# Shaping a minibinder against a Streptococcus restriction endonuclease

The target, a Streptococcus restriction endonuclease or possibly one domain of it: MDIGIRADGMTTSDFENFAIEIVKKKFKDNSLHGFKEGKDDGIDGIDDIASPSLVIQAKRWQVTKNHTTAVKLLKEEIDKIALTKEKDGWEADFNYVIITSMGLSPAGLKEIRDYADKIIPNAIPNDDYIIFSSTLTTLSQQKAYRDIFMNYGLLEKDITNVLKNGSIISVVGKTTVEIMEPF

The starting minibinder, 93 residues long: SEEELEKVLEKALDKFVQVYLKLLLKKIDEKEVDFDEIEKIAMDIVLKEFKDNPYAKDVEEFLEANKETVTILYKNIYDLYREAKEEKEEEEQ

The predicted pose of the binder on its target:
Amino acid sequence: MDIGIRADGMTTSDFENFAIEIVKKKFKDNSLHGFKEGKDDGIDGIDDIASPSLVIQAKRWQVTKNHTTAVKLLKEEIDKIALTKEKDGWEADFNYVIITSMGLSPAGLKEIRDYADKIIPNAIPNDDYIIFSSTLTTLSQQKAYRDIFMNYGLLEKDITNVLKNGSIISVVGKTTVEIMEPF
Amino acid sequence: SEEELEKVLEKALDKFVQVYLKLLLKKIDEKEVDFDEIEKIAMDIVLKEFKDNPYAKDVEEFLEANKETVTILYKNIYDLYREAKEEKEEEEQ
Repeated sequence: MDIGIRADGMTTSDFENFAIEIVKKKFKDNSLHGFKEGKDDGIDGIDDIASPSLVIQAKRWQVTKNHTTAVKLLKEEIDKIALTKEKDGWEADFNYVIITSMGLSPAGLKEIRDYADKIIPNAIPNDDYIIFSSTLTTLSQQKAYRDIFMNYGLLEKDITNVLKNGSIISVVGKTTVEIMEPF
Repeated sequence: SEEELEKVLEKALDKFVQVYLKLLLKKIDEKEVDFDEIEKIAMDIVLKEFKDNPYAKDVEEFLEANKETVTILYKNIYDLYREAKEEKEEEEQ
């Protein structure tokens, strides 16, 4: 059993690629793909650019990012998706997945859900479509997802290999070593 | 400012993790550990420590957002400790 994951310590590009692999597995959508560079218009992954059924936004943030600011920024990404839907003429319903390295409170989740219900109705049908720190940590312990976490070097087995990188697992690991080392 | 808030949140996370671990260590050899109780006690201690801080509400929201992740991490550490301890006890018999 591994201790946990260092998702918020990744580069933004690596997190986006990792997020695509997680969502492909979770939602069984093998057509989901990313963009190499440039215009995302609130899109980090999509399964069909002309008529999507699934669209994702991935946000790699420091653990200490202001929660109110993060929720506001996610609502702004929802605005961009609504504008892109109108601009590109998406006629069919689609689902929208938000995946982030940071934690979200129950109040923050509700605020994001309520905003999405207003702006892109039916795109986020339940909480399974919002993936955050505790979700990723739980998935890392599941056999179906372990190869994805291993491929991105995200699993931590050794408390003594803690490196400061702004991730929550780095804080837990460093504190555990510091408190226990004198003994 | 944002910089001040980030420093306060780092201190709050650091304190929460420290308190959590110290509470867990007191119970580490028990047959069952109530992680919900440890999480709540650690939350109460840290929130009381920050109650007069200008950013107290931000600290509360931040810890509410992250306490579950910390609990999962310490459950995993506890499970590894238990596996290692049980393995040694079987070898000694």

Binder helix 1 meets target V63–N66 toward one end and V172–I179 toward the other. Helix 3 crosses target H67, G103–S105, S133–T137 and V172. Nothing here is measured in a laboratory: every structure and outcome is a computational prediction. Each candidate carries substitutions into the best design so far and is compared with it.

## The two helical faces

The first candidate is L21->Y/A65->T. In helix 1, L21 rests on target T175, T176 and I179; in helix 3, A65 lies against target G103–S105. The predicted effect is strongly unfavorable. No reliable complex emerges. Both side chains grow, so crowding is plausible at either.

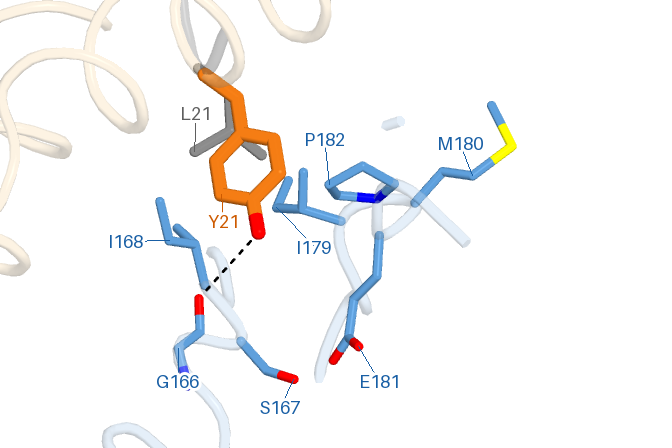
L21->Y near target I168, I179 and M180, with the old side chain gray, the new one orange and target residues blue. The close-ups each come from a single predicted structure, whose polar contacts are dashed; a bond that most other predictions lack is treated as absent in the text.

N66->Q/I72->Y alters helix 3, where N66 grazes target V63 and G103, and I72 sits on target S134 and T137. With this pair, predicted binding weakens sharply. The model cannot place the binder with confidence; perhaps a ring fits poorly against the target helix.

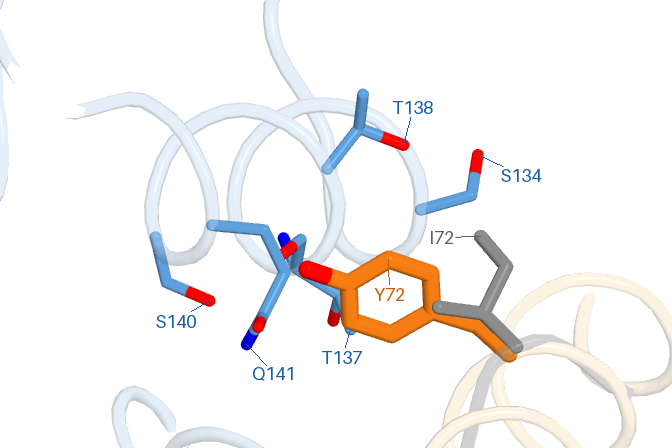
I72->Y laid onto the earlier pose, beside target S134, T137 and Q141.

E10->K/A65->M changes a helix 1 residue that brushes target T64, along with the alanine facing target G103–S105. The result is expected to be a much looser binder. Its placement is again uncertain. Two different enlargements of A65 now suggest limited room, though neither is tested alone.

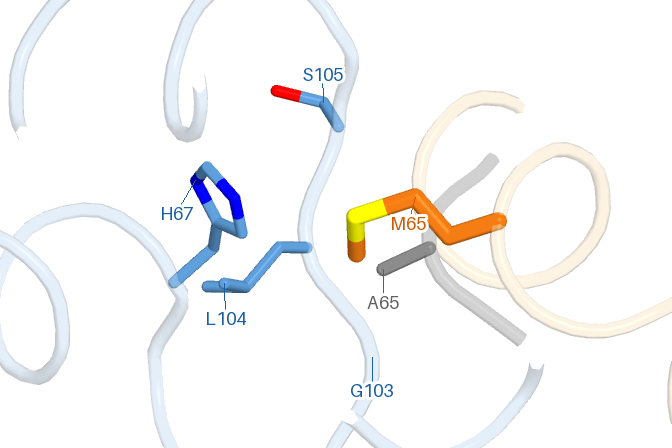
A65->M beside target H67 and G103–S105.

E10->L/I77->L replaces two marginal contacts, E10 with target T64 and helix 3's I77 with target V172. In their presence, modelled binding appears essentially unaffected, and neither is kept. The pose shifts: L10 settles on target T64, L77 skims target I168 and V171, and binder Q18 leaves target T175. Gains and losses may cancel.

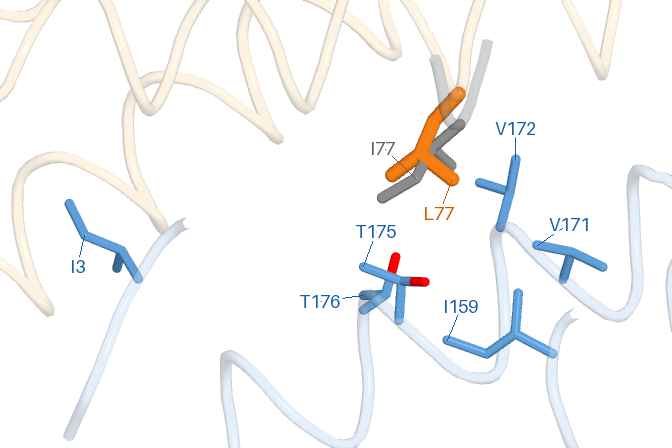
I77->L among target I159, V171 and V172.

E10->Q/L73->Y revisits the residue near target T64 and changes L73, which lies on target T137 and V172 from helix 3. The predicted effect is strongly favorable, and this becomes the best design so far. In a shifted pose, Q10 meets target T64 and Y73 covers target D2, I3 and G4. Binder V17 moves from target V172 to M1, and binder K22 reaches target F183. A broad ring may suit the target's N-terminal segment; L10 reached target T64 without a net gain, which points toward Y73 without isolating it.

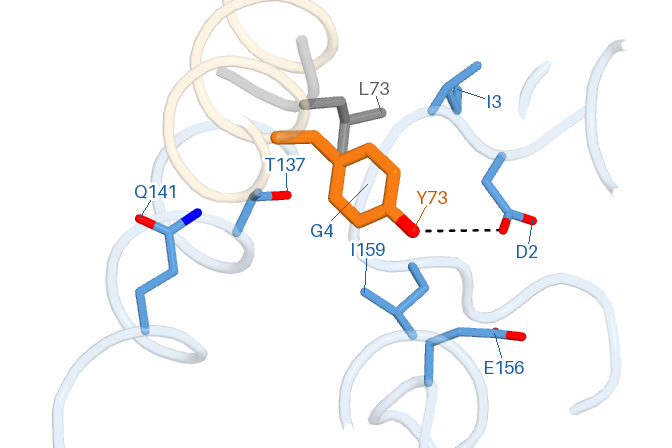
L73->Y with target D2, I3, G4 and T137.

## Helix 3 and the edges of the site

K22->M/T69->H changes helix 1's contact with target F183 and a helix 3 threonine that hydrogen-bonds to target S133 and the S134 backbone. With these, computed binding weakens greatly. Yet M22 finds target I179, and H69 still bonds to both serines. The contacts do not explain the drop.

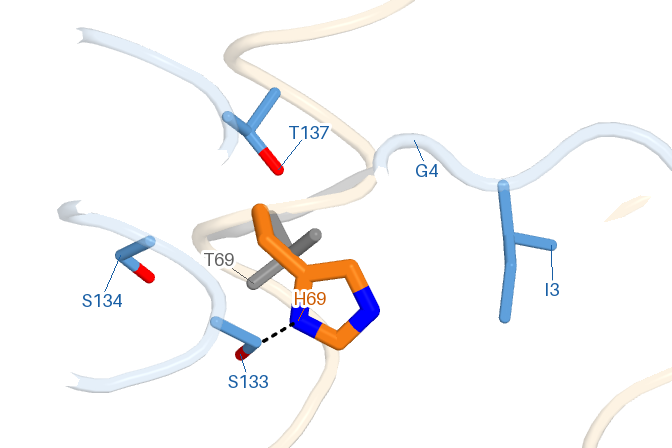
T69->H beside target I3, S133 and S134.

F62->L/Y74->F trims two helix 3 aromatics: F62 rests on target T64, and Y74 now hydrogen-bonds to the target D2 backbone. This candidate is predicted to bind far more loosely. L62 only grazes the target, while F74, lacking the hydroxyl, holds no lasting contact. Binder L13 and V70 also lose target I3, and Y73 loses target D2, suggesting that Y74 helps secure this segment.

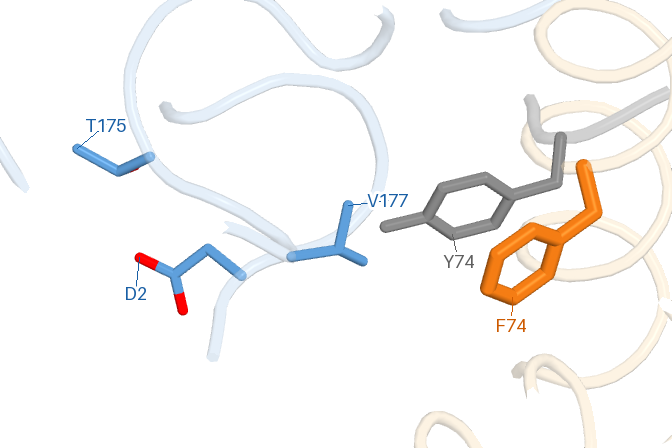
Y74->F near target D2 and T175.

L21->Y/F62->H changes the residues lying on target T176 and T64, respectively. Modelled binding appears greatly diminished. Y21 reaches target I179 and M180, and H62 keeps target T64, but the pose shifts and binder L9, L13 and T69 each lose a contact. The bulkier Y21 may displace helix 1.

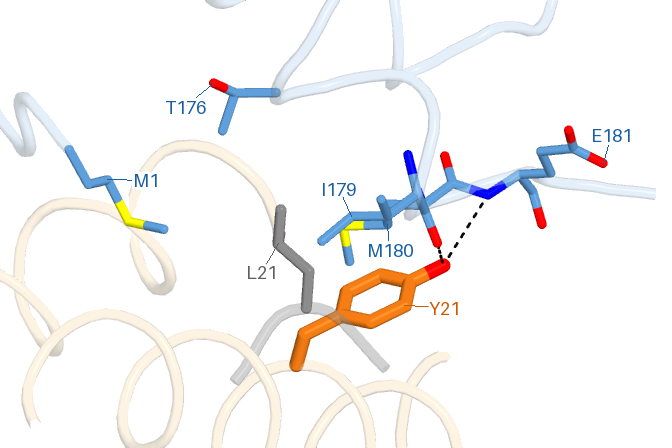
L21->Y near target T176, I179 and M180.

L9->N/A84->V acts at opposite ends of the site: helix 1's L9 touches target T64, and helix 3's A84 barely reaches target L163. The predicted effect is favorable, and both substitutions are carried forward. N9 keeps its contact and adds a hydrogen bond to the target T64 backbone, while V84 nestles against target L163 and K164. Binder E2 also bonds to target T69. An amide suits exposed backbone and valine offers more nonpolar surface, so either could contribute.

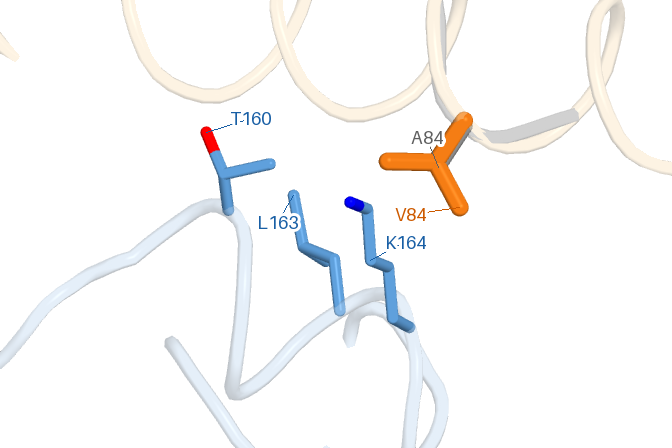
A84->V beside target T160, L163 and K164.

## Helix 1 and the target's termini

K15->F/V17->K concerns K15, which skims target F183, and V17, which rests on target M1. With this pair, predicted binding falls steeply. F15 finds no steady partner. K17 bonds to the target M1 backbone and touches target I3, but putting a charge among nonpolar groups probably carries a cost.

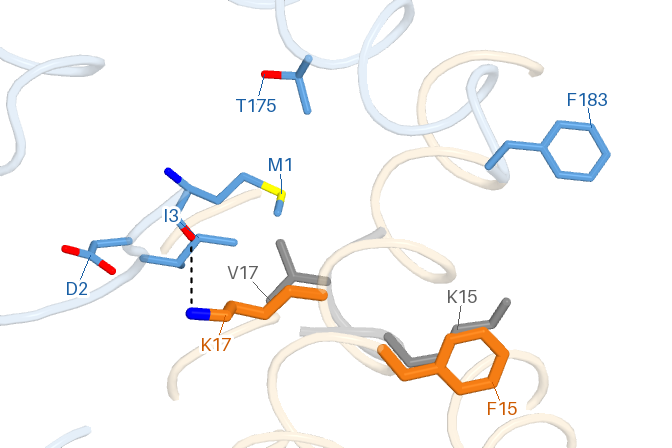
V17->K and K15->F with target M1, I3 and F183.

K22->D/V84->L replaces the lysine on target I179 and F183 and the valine on target L163 and K164. The candidate is expected to bind about as tightly and is not adopted. D22 loses contact, as do binder V19 and K88, while L84 keeps both partners. The lost contacts seem to matter little.

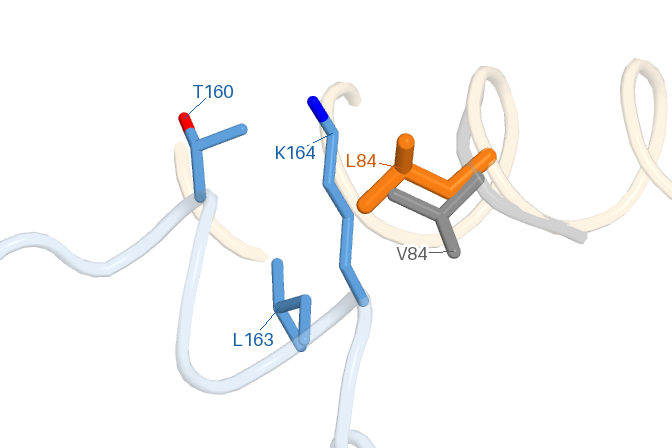
V84->L beside target L163 and K164.

L13->W/L21->Q replaces the leucines on target I3 and on target T175 and I179. Computed binding appears much diminished. The binder adopts a different pose, with W13 at target G9, M10 and R60, and Q21 barely reaching target D14. Added bulk at 13 or polarity at 21 may spoil the original fit.

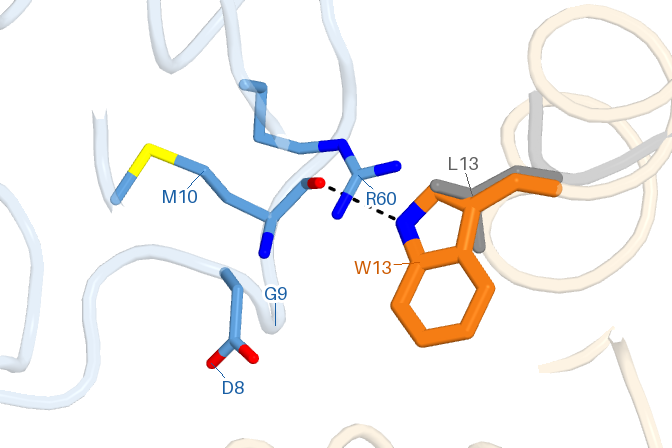
L13->W near target G9, M10 and R60, with the two designs superimposed.

D14->P/V19->M changes residues touching target M1 and F183, respectively. The predicted effect is strongly unfavorable. No dependable pose results. Proline lacks the backbone NH that a helix uses and may distort helix 1.

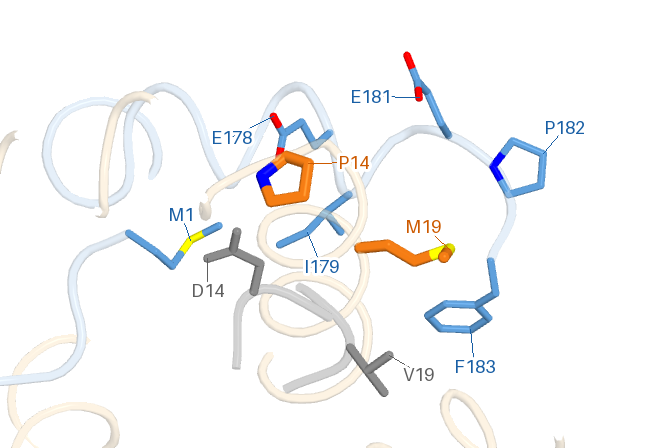
D14->P and V19->M laid onto the earlier pose, near target M1, I179 and F183.

## The central loops and polar contacts

N9->Q/A65->H alters the asparagine bonded to the target T64 backbone and the alanine against target H67 and G103–S105. With these, predicted binding weakens severely. As with T65 and M65, the binder has no convincing placement. Crowding at 65 fits all three cases, although the longer Q9 might also miss its bond.

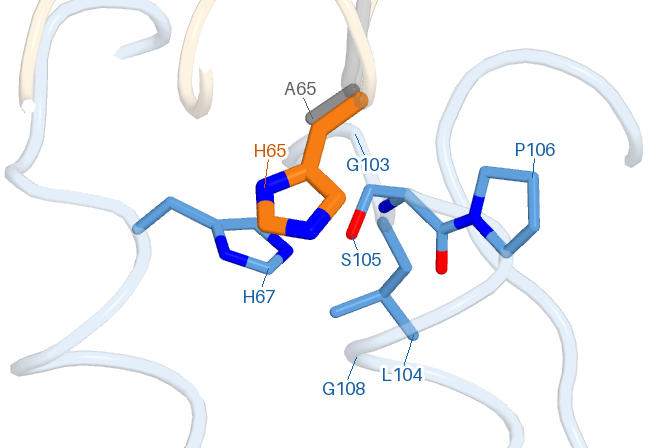
A65->H laid onto the earlier pose, beside target H67 and G103–S105.

E68->Y/N76->Q changes two helix 3 residues: E68 hydrogen-bonds to target S134, and N76 touches target Q141. The result is modelled as a looser binder. Q76 gains a hydrogen bond to target Q141, but Y68 scarcely meets target S134. Losing the carboxylate's bond may outweigh the gain.

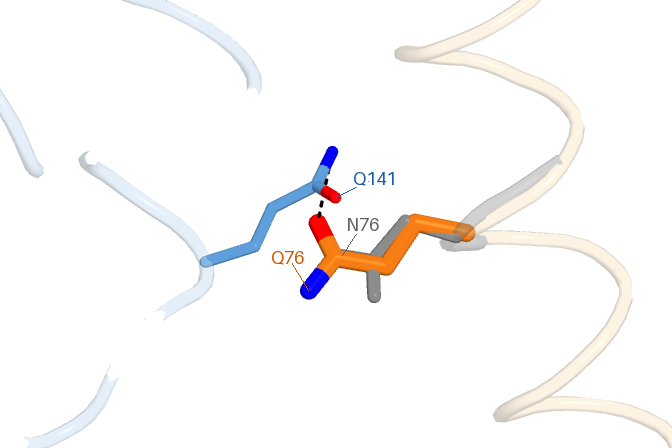
N76->Q beside target Q141.

Q18->L/K22->E replaces helix 1's hydrogen bond to target E178 and its lysine on target I179 and F183. Predicted binding appears about unchanged, and the pair is not retained. L18 only brushes the target and E22 loses contact, while binder L13 gains target M1 and V17 gains target I179. These gains may compensate at a tolerant edge.

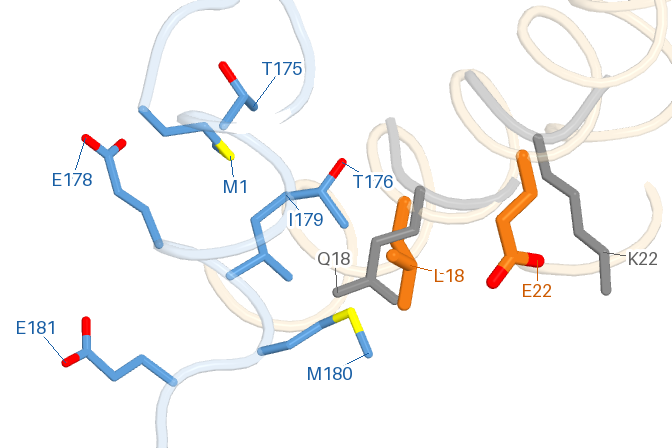
Q18->L and K22->E near target T176, E178 and I179.

N66->V/T69->R changes the asparagine skimming target V63 and G103 and the threonine bonded to target S133 and S134. The predicted effect is strongly unfavorable. No trustworthy complex forms. Like histidine, arginine may be too large at 69, but both N66 replacements also accompany steep losses, so the cause stays open.

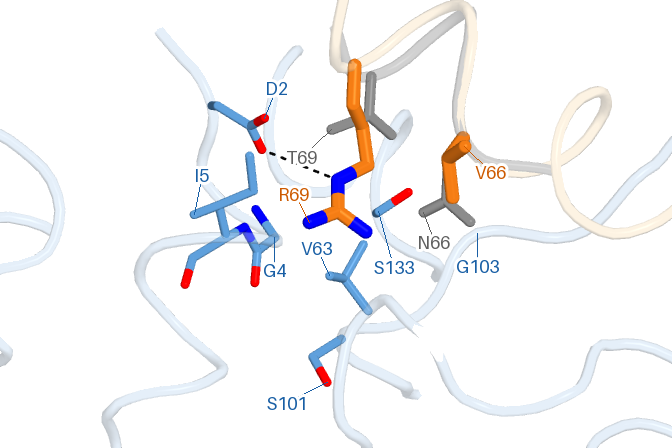
T69->R and N66->V laid onto the earlier pose, near target V63, G103 and S133.

## The assembled interface

The best design overall carries L9->N/E10->Q/L73->Y/A84->V. It is predicted to bind far better than the start, with a confidently modelled interface.

Its sequence: SEEELEKVNQKALDKFVQVYLKLLLKKIDEKEVDFDEIEKIAMDIVLKEFKDNPYAKDVEEFLEANKETVTIYYKNIYDLYREVKEEKEEEEQ

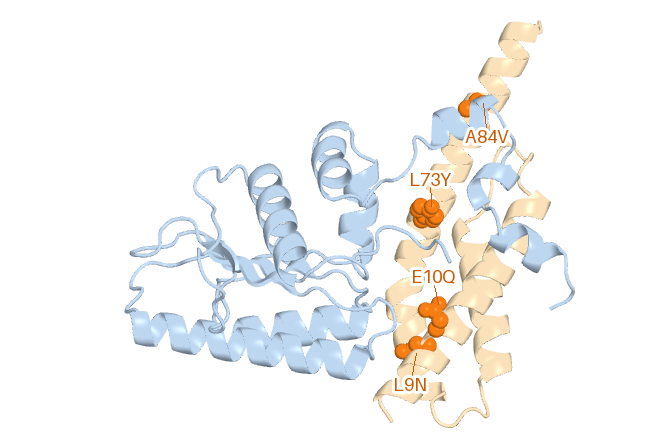
The final complex, target pale blue and binder pale orange, with side chains that differ from the start as orange spheres.

Because substitutions come in pairs, the preferences at single positions are inferences. The predictions favor covering target M1–G4 with tyrosines at binder 73 and 74, the latter bonding to backbone, supported by nonpolar L13, V17 and V70. Near target T64, they favor amides at binder 9 and 10 and phenylalanine at 62. Target G103–S105 appears to need something as small as alanine at binder 65, while target S133 and S134 suit T69 and E68. Moderate aliphatic side chains fit elsewhere: L21 on target T175 and I179, I72 on target T137, and valine or leucine at 84 on target L163. Binder 18 and 22 seem more tolerant.

The predictions argue against added bulk at binder 13, 21, 65, 69 or 72, charge at 17, proline within helix 1, and giving up the hydrogen bonds of E68 or Y74.